Student: What surface does this 66-residue minibinder cover?

Tutor: A patch of strands and adjoining loops on elongation factor P from an unclassified Candidatus Omnitrophota bacterium. All structures and binding effects here are predictions, so experiments might disagree.

Student: The target is: MISTSQFKAGVIIKFNNDLCEIIDYQLVKMQQRQPIVSTRLRNIKNGNVVEQKFRSGDKFEDIFLDDKPIQYLYREGNKYHFMDSESYQEVVVNAELLGEKANYLKENSDVIGRYWNEELLSVELPASVTLKVTGTEPGVRGDTAKSGTKPATMETGATIKVPLFVNPGDQIRIDTRTGQYLERA
The starting binder, our first template, is: GESPPERVDRELRAAYERVKHEPKRYAERVVFNTYFAVVEAHAETDEERQEGARVLFALFREFFLQ

Modelled complex:
Amino acid sequence: MISTSQFKAGVIIKFNNDLCEIIDYQLVKMQQRQPIVSTRLRNIKNGNVVEQKFRSGDKFEDIFLDDKPIQYLYREGNKYHFMDSESYQEVVVNAELLGEKANYLKENSDVIGRYWNEELLSVELPASVTLKVTGTEPGVRGDTAKSGTKPATMETGATIKVPLFVNPGDQIRIDTRTGQYLERA
Amino acid sequence: GESPPERVDRELRAAYERVKHEPKRYAERVVFNTYFAVVEAHAETDEERQEGARVLFALFREFFLQ
């Protein structure tokens, strides 16, 4: 068991049957009341961030995740096939678990599988990825602004909003957490 | 002619022979990069890529799993 006095960034707790990572926290003194610990939690499975207040001294189960390096090989329908980089065993991940991360999953990429009790909970991608543009809308050029962005098809098959000046063949850097265009590489 | 999975087998074995006495992590990377180069150049269908991947798994276990 751990208490709020042991909180620090990166600590994992179970909250509402979900595993959550502490992003940050702040002890807040209350006038004539028990102190609270205002905490920002990231849900490990879906990445959602919520603010939660705990009473100072609240206790939680000790949670330790195993991070394992895995390599993405290929997709077959809704199944993504990885190789465990240490055991060389196949790791098959459903599209449901990856969610929008699948849009940024580049073949031959090294990623991290996060496990608890031998169960894969999430796949962690690098903060950004560079992808090649394979297509954009016909007739749109970077010298004509209408909406400021246009859809582009990436080498992964995903559609990403990019500035009008981006063309097929370009390499672009994308934030894997927001899906936003960062720069032309 | 040689099929993409047969080419994966041949090329990865050749790559491994060149690096088998190097540090394990380096050898793994060389073999893995060779796999993707072969598949990118020679595999035209999802089935061929899947067959190549099966060869990759088998060879990695043969080369590196003791």
């Amino acid at each position: 068991m751990i208490s709020t006095s042991q909180f620090k960034a990166g600590v994992i707790i179970k909250f509402n049957n979900d595993l959550c990572e502490i992003i940050d926290y702040q002890l807040v003194k209350m006038q004539q009341r028990q102190p609270i610990v205002s905490t920002r939690l990231r849900n490990i499975k879906n990445g959602n961030v919520v603010e939660q207040k705990f009473r100072s001294g609240d206790k939680f189960e000790d949670i330790f995740l195993d991070d394992k390096p895995i390599q993405y090989l290929y997709r077959e329908g809704n199944k993504y096939h990885f190789m465990d980089s240490e055991s060389y065993q196949e790791v098959v991940v459903n599209a449901e678990l990856l969610g929008e991360k699948a849009n940024y999953l580049k073949e031959n990429s090294d990623v991290i599988g996060r496990y608890w009790n031998e169960e894969l909970l999430s796949v962690e991608l690098p903060a950004s990825v560079t992808l090649k543009v394979t297509g954009t809308e016909p007739g749109v050029r970077g010298d004509t602004a209408k909406s400021g962005t246009k859809p582009a098809t990436m080498e992964t098959g995903a559609t990403i909003k990019v500035p009008l000046f981006v063309n097929p063949g370009d390499q672009i850097r994308i934030d894997t957490r927001t899906g936003q265009y960062l720069e032309r590489a | 002619g040689e099929s993409p999975p047969e080419r994966v087998d041949r090329e990865l074995r050749a790559a491994y022979e060149r690096v088998k006495h190097e540090p394990k992590r380096y050898a793994e990377r060389v073999v893995f990069n060779t796999y993707f180069a072969v598949v990118e150049a020679h595999a035209e269908t999802d089935e061929e890529r899947q067959e190549g991947a099966r060869v990759l798994f088998a060879l990695f276990r043969e080369f590196f799993l003791q």

In binder helix 3, Q50 rests against the target's Y74 and E76, while R61 grazes its Y88 and Q89. Does Q50->Y/R61->V enhance predicted affinity?

Tutor: No, it is greatly diminished. The design cannot be placed reliably on the target, so there are no contacts to explain the loss or separate the mutations.

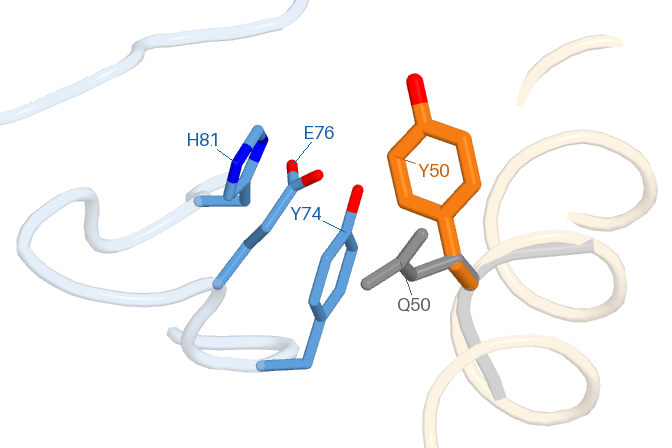
Q50->Y laid onto the template's pose near target Y74, E76 and H81, with the old side chain gray, the new one orange and target residues blue. Throughout, dashed lines are the polar contacts of just the one model drawn; the discussion ignores those that don't recur across predictions.

Student: Binder F57, in helix 3, touches the target's L73, M83 and E90. What is the binding consequence of F57->M?

Tutor: Greatly enhanced predicted binding, and this design becomes the template. M57 keeps the same partners. Binder R61 now lies against target Y88, although binder E28 and Q50 stop packing against target Y88 and E76, respectively. Flexible methionine may fit this spot better than a rigid ring.

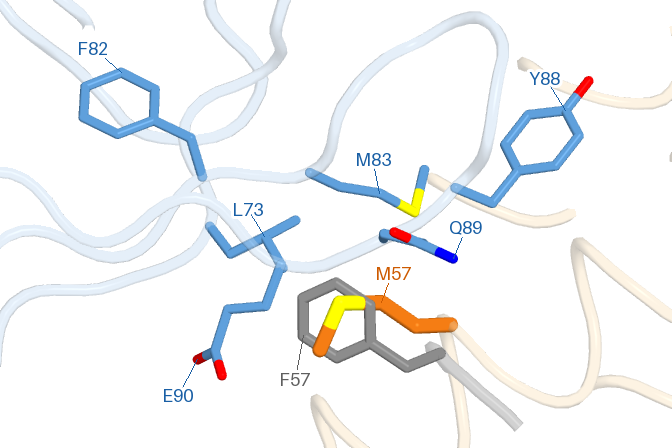
F57->M among target L73, F82, M83, Y88, Q89 and E90.

Student: Binder R29, in helix 2, hydrogen-bonds to target N108 and forms a salt bridge with D110. Binder F60, in helix 3, covers target M83 and Y88. Would R29->Y/F60->Y lose grip?

Tutor: Yes, its predicted grip loosens sharply, and no dependable pose emerges. Tyrosine cannot replace the salt bridge, and a hydroxyl at 60 may be awkward to bury, but this pair cannot apportion the blame.

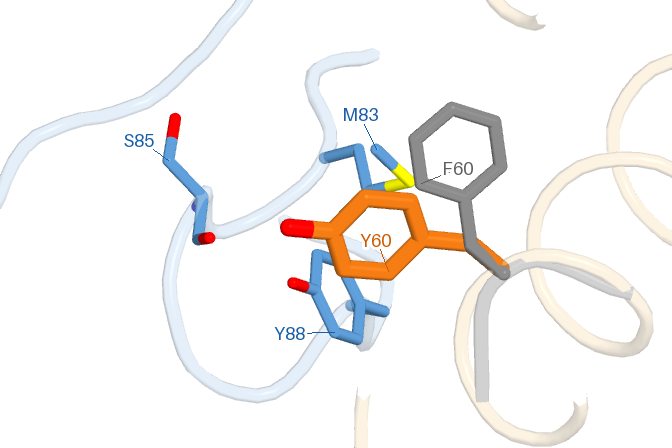
F60->Y laid onto the template's pose near target M83, S85 and Y88.

Student: In binder helix 2, E28 hydrogen-bonds to target Y88, and F32 sits against target Q71, L73 and M83. Does E28->W/F32->S improve on the template's affinity?

Tutor: No, predicted affinity is diminished. W28 spreads over target Q71, M83 and Y88, and S32 hydrogen-bonds to Q71. The binder shifts: its K24 reaches Y88, but its R61 leaves that residue and its Q50 leaves target Y74. Moving bulk along helix 2 may unseat helix 3.

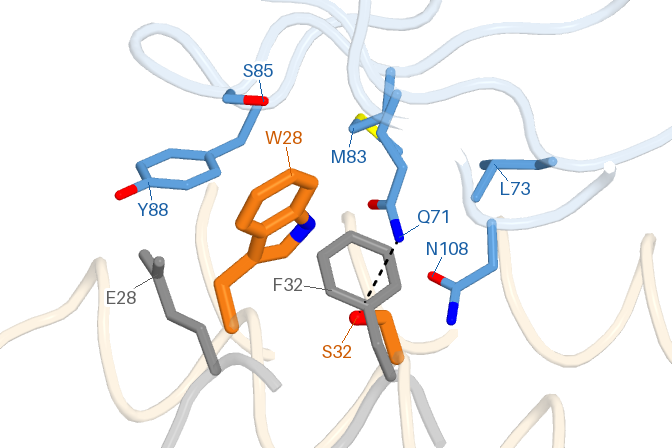
E28->W/F32->S near target Q71, L73, M83 and Y88.

Student: Binder M57 nestles against target L73, M83 and E90. How would you summarise M57->L?

Tutor: Reduced predicted binding. Leucine touches the same residues, and binder Q50 even gains a hydrogen bond to target E76, so the contacts don't explain it. With phenylalanine also behind methionine, this site may prefer an unbranched, flexible hydrophobic chain.

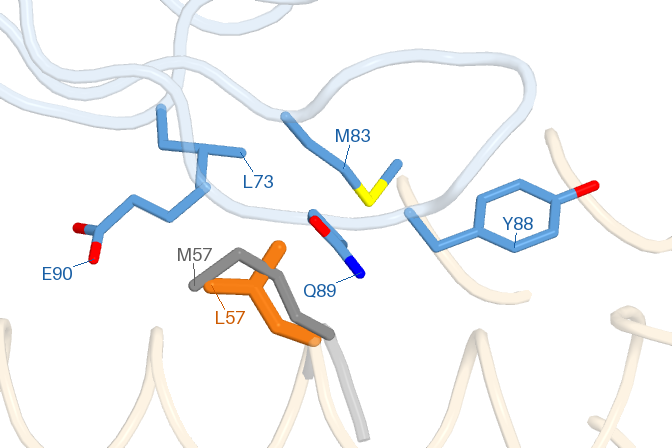
M57->L near target L73, M83 and E90.

Student: Take binder E28, bonded to target Y88, and F32, against target Q71, L73 and M83. Would E28->W/F32->Y lose grip?

Tutor: Yes, its modelled grip loosens greatly. W28 hydrogen-bonds to target Q71 and touches L73, M83 and Y88, while Y32 bonds to the target backbone at L73 and N108. The binder moves, its R54 gaining a salt bridge to target E76 while its Q50, L56 and M57 each lose packing. The new polar contacts apparently cannot repay the disturbance to helix 3.

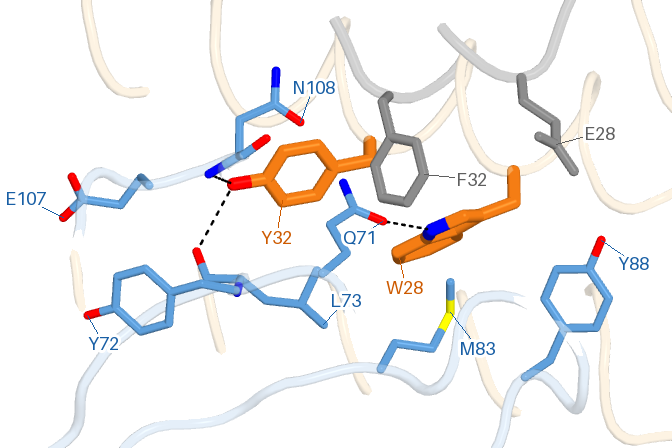
E28->W/F32->Y near target Q71, L73, M83, Y88 and N108.

Student: Does F32->H alone, replacing the binder's ring against target Q71, L73 and M83, enhance affinity?

Tutor: No, predicted affinity is comparable, and the template stays. H32 touches and hydrogen-bonds to target Q71 but gives up L73 and M83. The new bond may offset the lost hydrophobic contact.

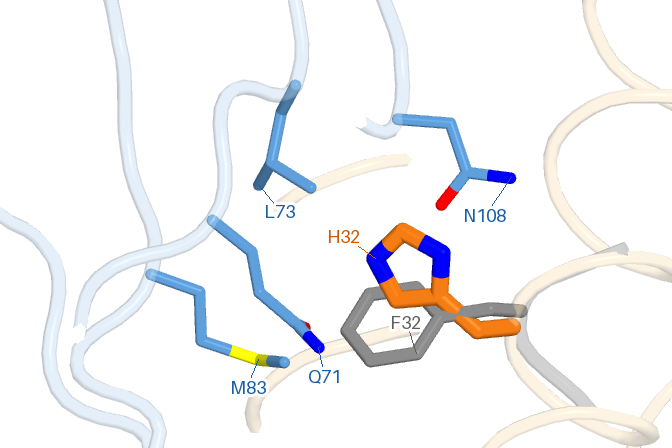
F32->H near target Q71, L73, M83 and N108.

Student: Binder R61 lies against target Y88 and hydrogen-bonds to its backbone. What does R61->L do to binding?

Tutor: It reduces predicted binding. L61 still touches Y88, but its side chain cannot donate a hydrogen bond, which is the likely cost.

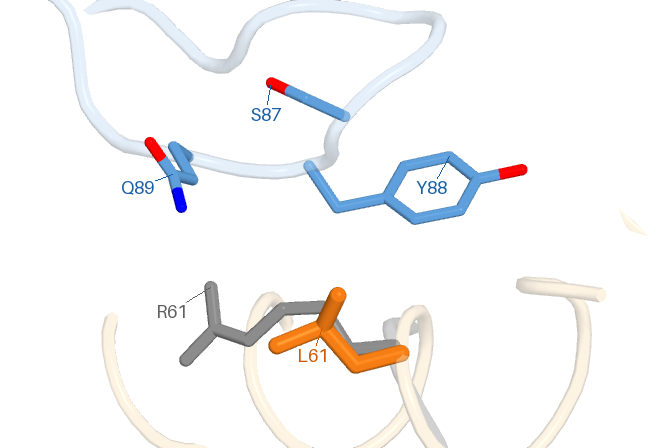
R61->L near target S87, Y88 and Q89.

Student: Would E28->M/F32->Q lose grip? It replaces the binder's hydrogen-bond partner for target Y88 and its ring against target Q71, L73 and M83.

Tutor: Yes, its computed grip is far looser. M28 meets Y88 without a hydrogen bond, and Q32 bonds to Q71 but leaves L73 and M83. Binder R49 picks up target Y74. Losing the bond and the ring together may be too costly, though neither effect is isolated here.

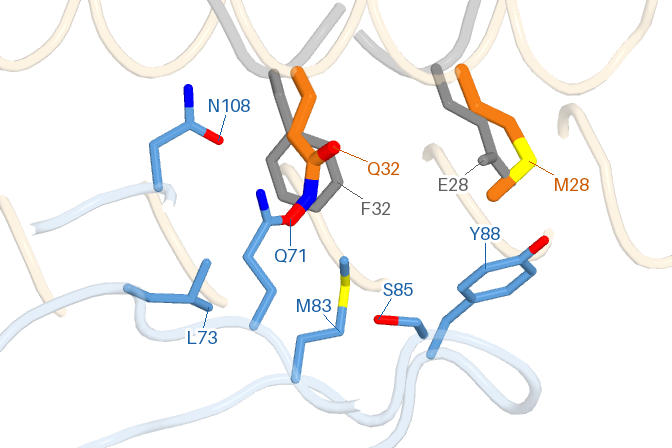
E28->M/F32->Q near target Q71, L73, M83 and Y88.

Student: Binder F60 covers target M83 and Y88. Does F60->I show enhanced affinity?

Tutor: No, predicted affinity falls steeply. I60 has the same partners, so the explanation may be shape: isoleucine is shorter and branches next to the backbone, and probably fills this space less well.

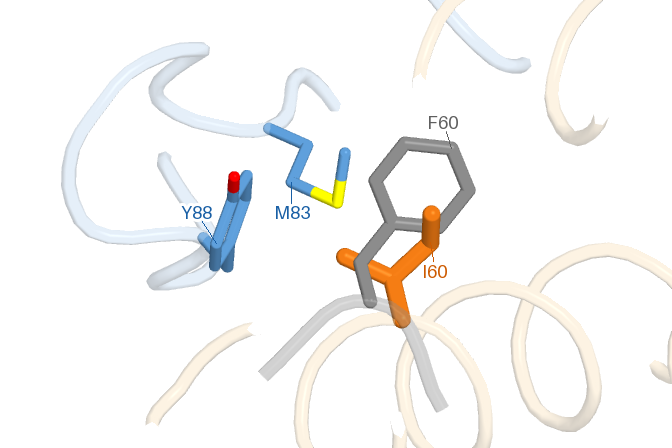
F60->I beside target M83 and Y88.

Student: In binder helix 3, D46 touches the target's similarly charged E76, and F60 meets its M83 and Y88. What follows from D46->T/F60->Y?

Tutor: Much weaker predicted binding, in a shifted pose. T46 hydrogen-bonds to the backbone of target E155, and Y60 only brushes Y88. Binder E28 and N33 lose their hydrogen bonds to target Y88 and N108, respectively. Any relief of charge repulsion seems outweighed by the rearrangement, which either mutation could cause.

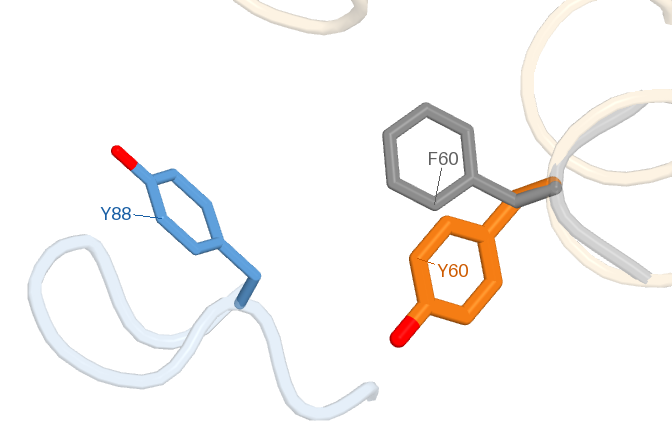
F60->Y near target Y88, with the old binder laid onto the new pose.

Student: Binder F32 touches target Q71, L73 and M83, and binder M57 touches target L73, M83 and E90. Would F32->Q/M57->E loosen the hold?

Tutor: Yes, the predicted hold is far weaker. Q32 keeps only Q71, with a hydrogen bond. E57 retains M83 and E90 but loses L73, and binder N33 loses its bond to target N108. Repulsion between E57 and E90 probably adds to the thinner hydrophobic cover.

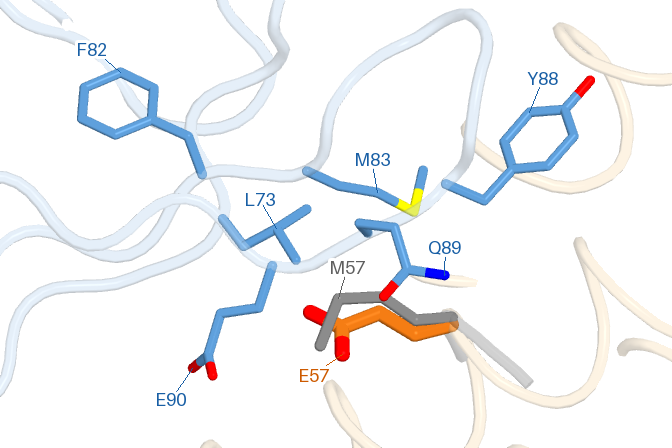
M57->E near target L73, M83 and E90.

Student: In binder helix 3, A53 meets target Y74, and F60 meets target M83 and Y88. Does A53->L/F60->L raise affinity?

Tutor: No, computed affinity is diminished. L53 reaches target L73 as well as Y74, and L60 keeps its partners, but binder L56 loses L73 and binder F36 loses target E107. Crowding at 53 or poorer filling at 60 could be responsible.

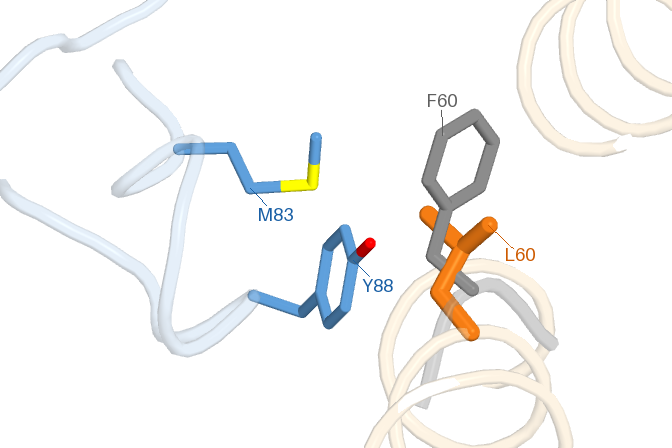
F60->L beside target M83 and Y88.

Student: Binder Y35, in helix 2, only skims target Y74, while binder R61 holds target Y88 through packing and a backbone hydrogen bond. What is the consequence of Y35->V/R61->L?

Tutor: Greatly reduced predicted binding, with no trustworthy placement. R61->L alone costs less, which suggests Y35 matters despite its slight contact. It may support the binder's own fold, and valine suits helices poorly.

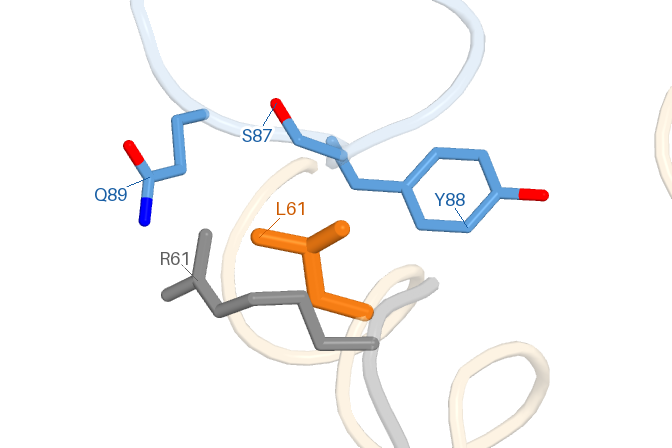
R61->L laid onto the template's pose near target S87, Y88 and Q89.

Student: In binder helix 3, Q50 leans on target Y74 and F64 on target Y88. Would Q50->M/F64->V lose grip?

Tutor: Yes, its grip is expected to loosen greatly. Both new residues keep those partners, so the contacts offer no clear cause. Valine may cover Y88 less fully, but M50 could contribute too.

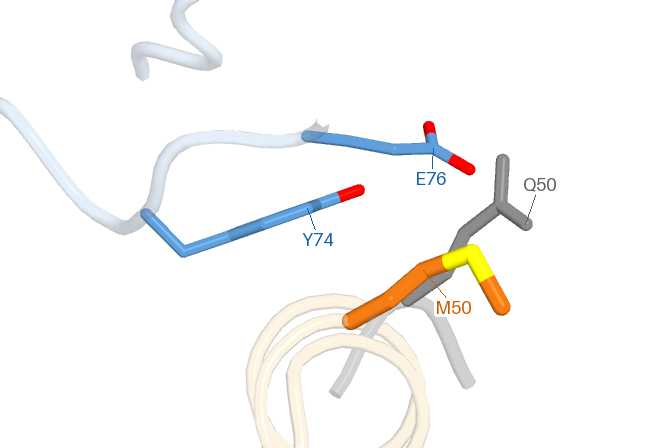
Q50->M beside target Y74 and E76.

Student: Binder F32 lies against target Q71, L73 and M83, and binder F60 against target M83 and Y88. Does F32->I/F60->M enhance affinity over the template?

Tutor: Yes, predicted affinity is enhanced, and this design becomes the template. I32 keeps Q71 and M83 while releasing L73, M60 keeps M83 and Y88, and binder E28 regains packing against Y88. Both replacements are hydrophobic, and methionine may adapt where isoleucine at 60 cannot, but the credit belongs to the pair.

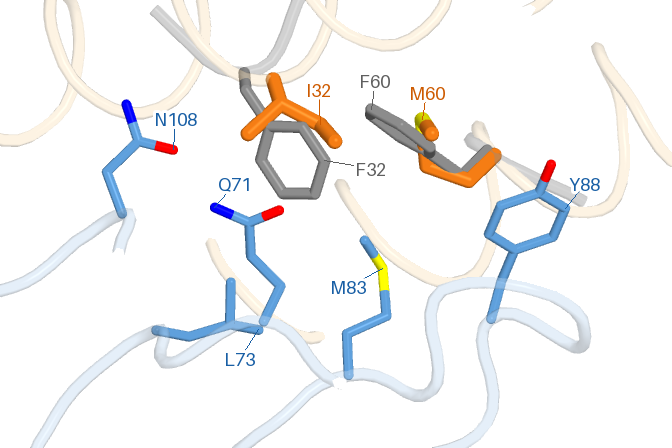
F32->I/F60->M near target Q71, L73, M83, Y88 and N108.

Student: Binder R29 hydrogen-bonds to target N108 and pairs with the charge of target D110. How does R29->Y alone affect binding?

Tutor: Predicted binding is greatly reduced, and the design has no reliable pose. Neutral tyrosine cannot form the salt bridge, which suggests that arginine's polar contacts help anchor helix 2.

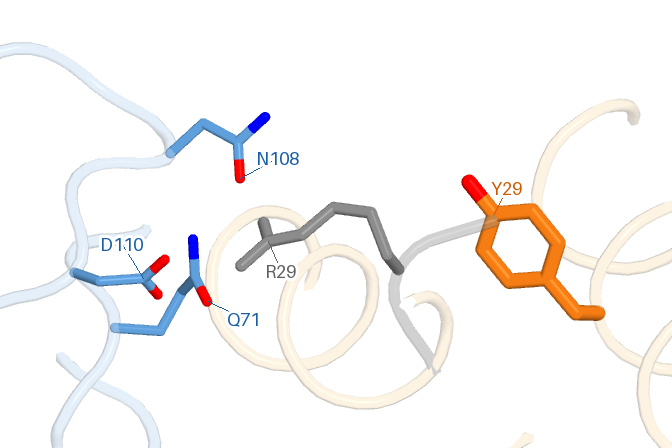
R29->Y laid onto the template's pose near target Q71, N108 and D110.

Student: Which design ranks best overall?

Tutor: The one carrying F32->I/F57->M/F60->M, with a confidently modelled interface and far better predicted binding than the start. Its sequence is: GESPPERVDRELRAAYERVKHEPKRYAERVVINTYFAVVEAHAETDEERQEGARVLMALMREFFLQ

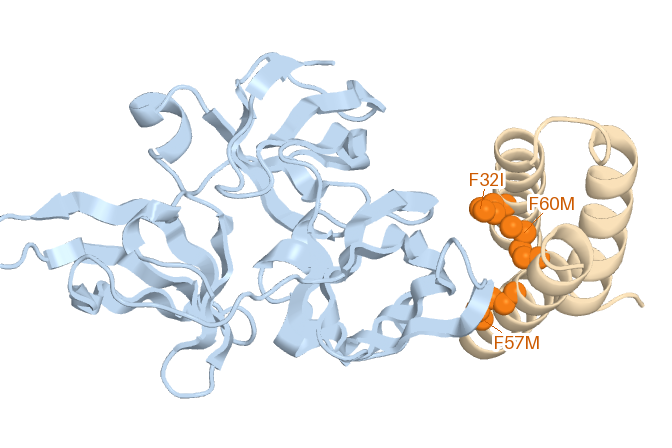
The final complex, with the target pale blue, the binder pale orange and the side chains of F32->I/F57->M/F60->M as orange spheres.

Student: What does this target want from a binder?

Tutor: The predictions favor well-fitted hydrophobic cover over the target's L73, M83 and Y88. On the binder, that means methionine at 57, and methionine at 60 together with isoleucine at 32, though histidine is tolerated at 32 alongside F60. Binder F36 and L56 also cover target L73, binder Q50 and A53 meet target Y74, and binder F64 and L65 rest on target Y88.

Around that patch, they favor arginine at binder 29 for target N108 and D110, and at binder 61 for the backbone of target Y88. The best design also keeps hydrogen bonds from its E28 to target Y88 and its N33 to target N108.

They disfavor replacing those arginines with the neutral residues tried, and placing leucine at 57 or isoleucine at 60. From paired mutations only, they also caution against an acid near target E90, tryptophan at binder 28, tyrosine at 60 and valine at 35 or 64. Extra contacts bring no predicted gain in the designs that shift the binder's pose.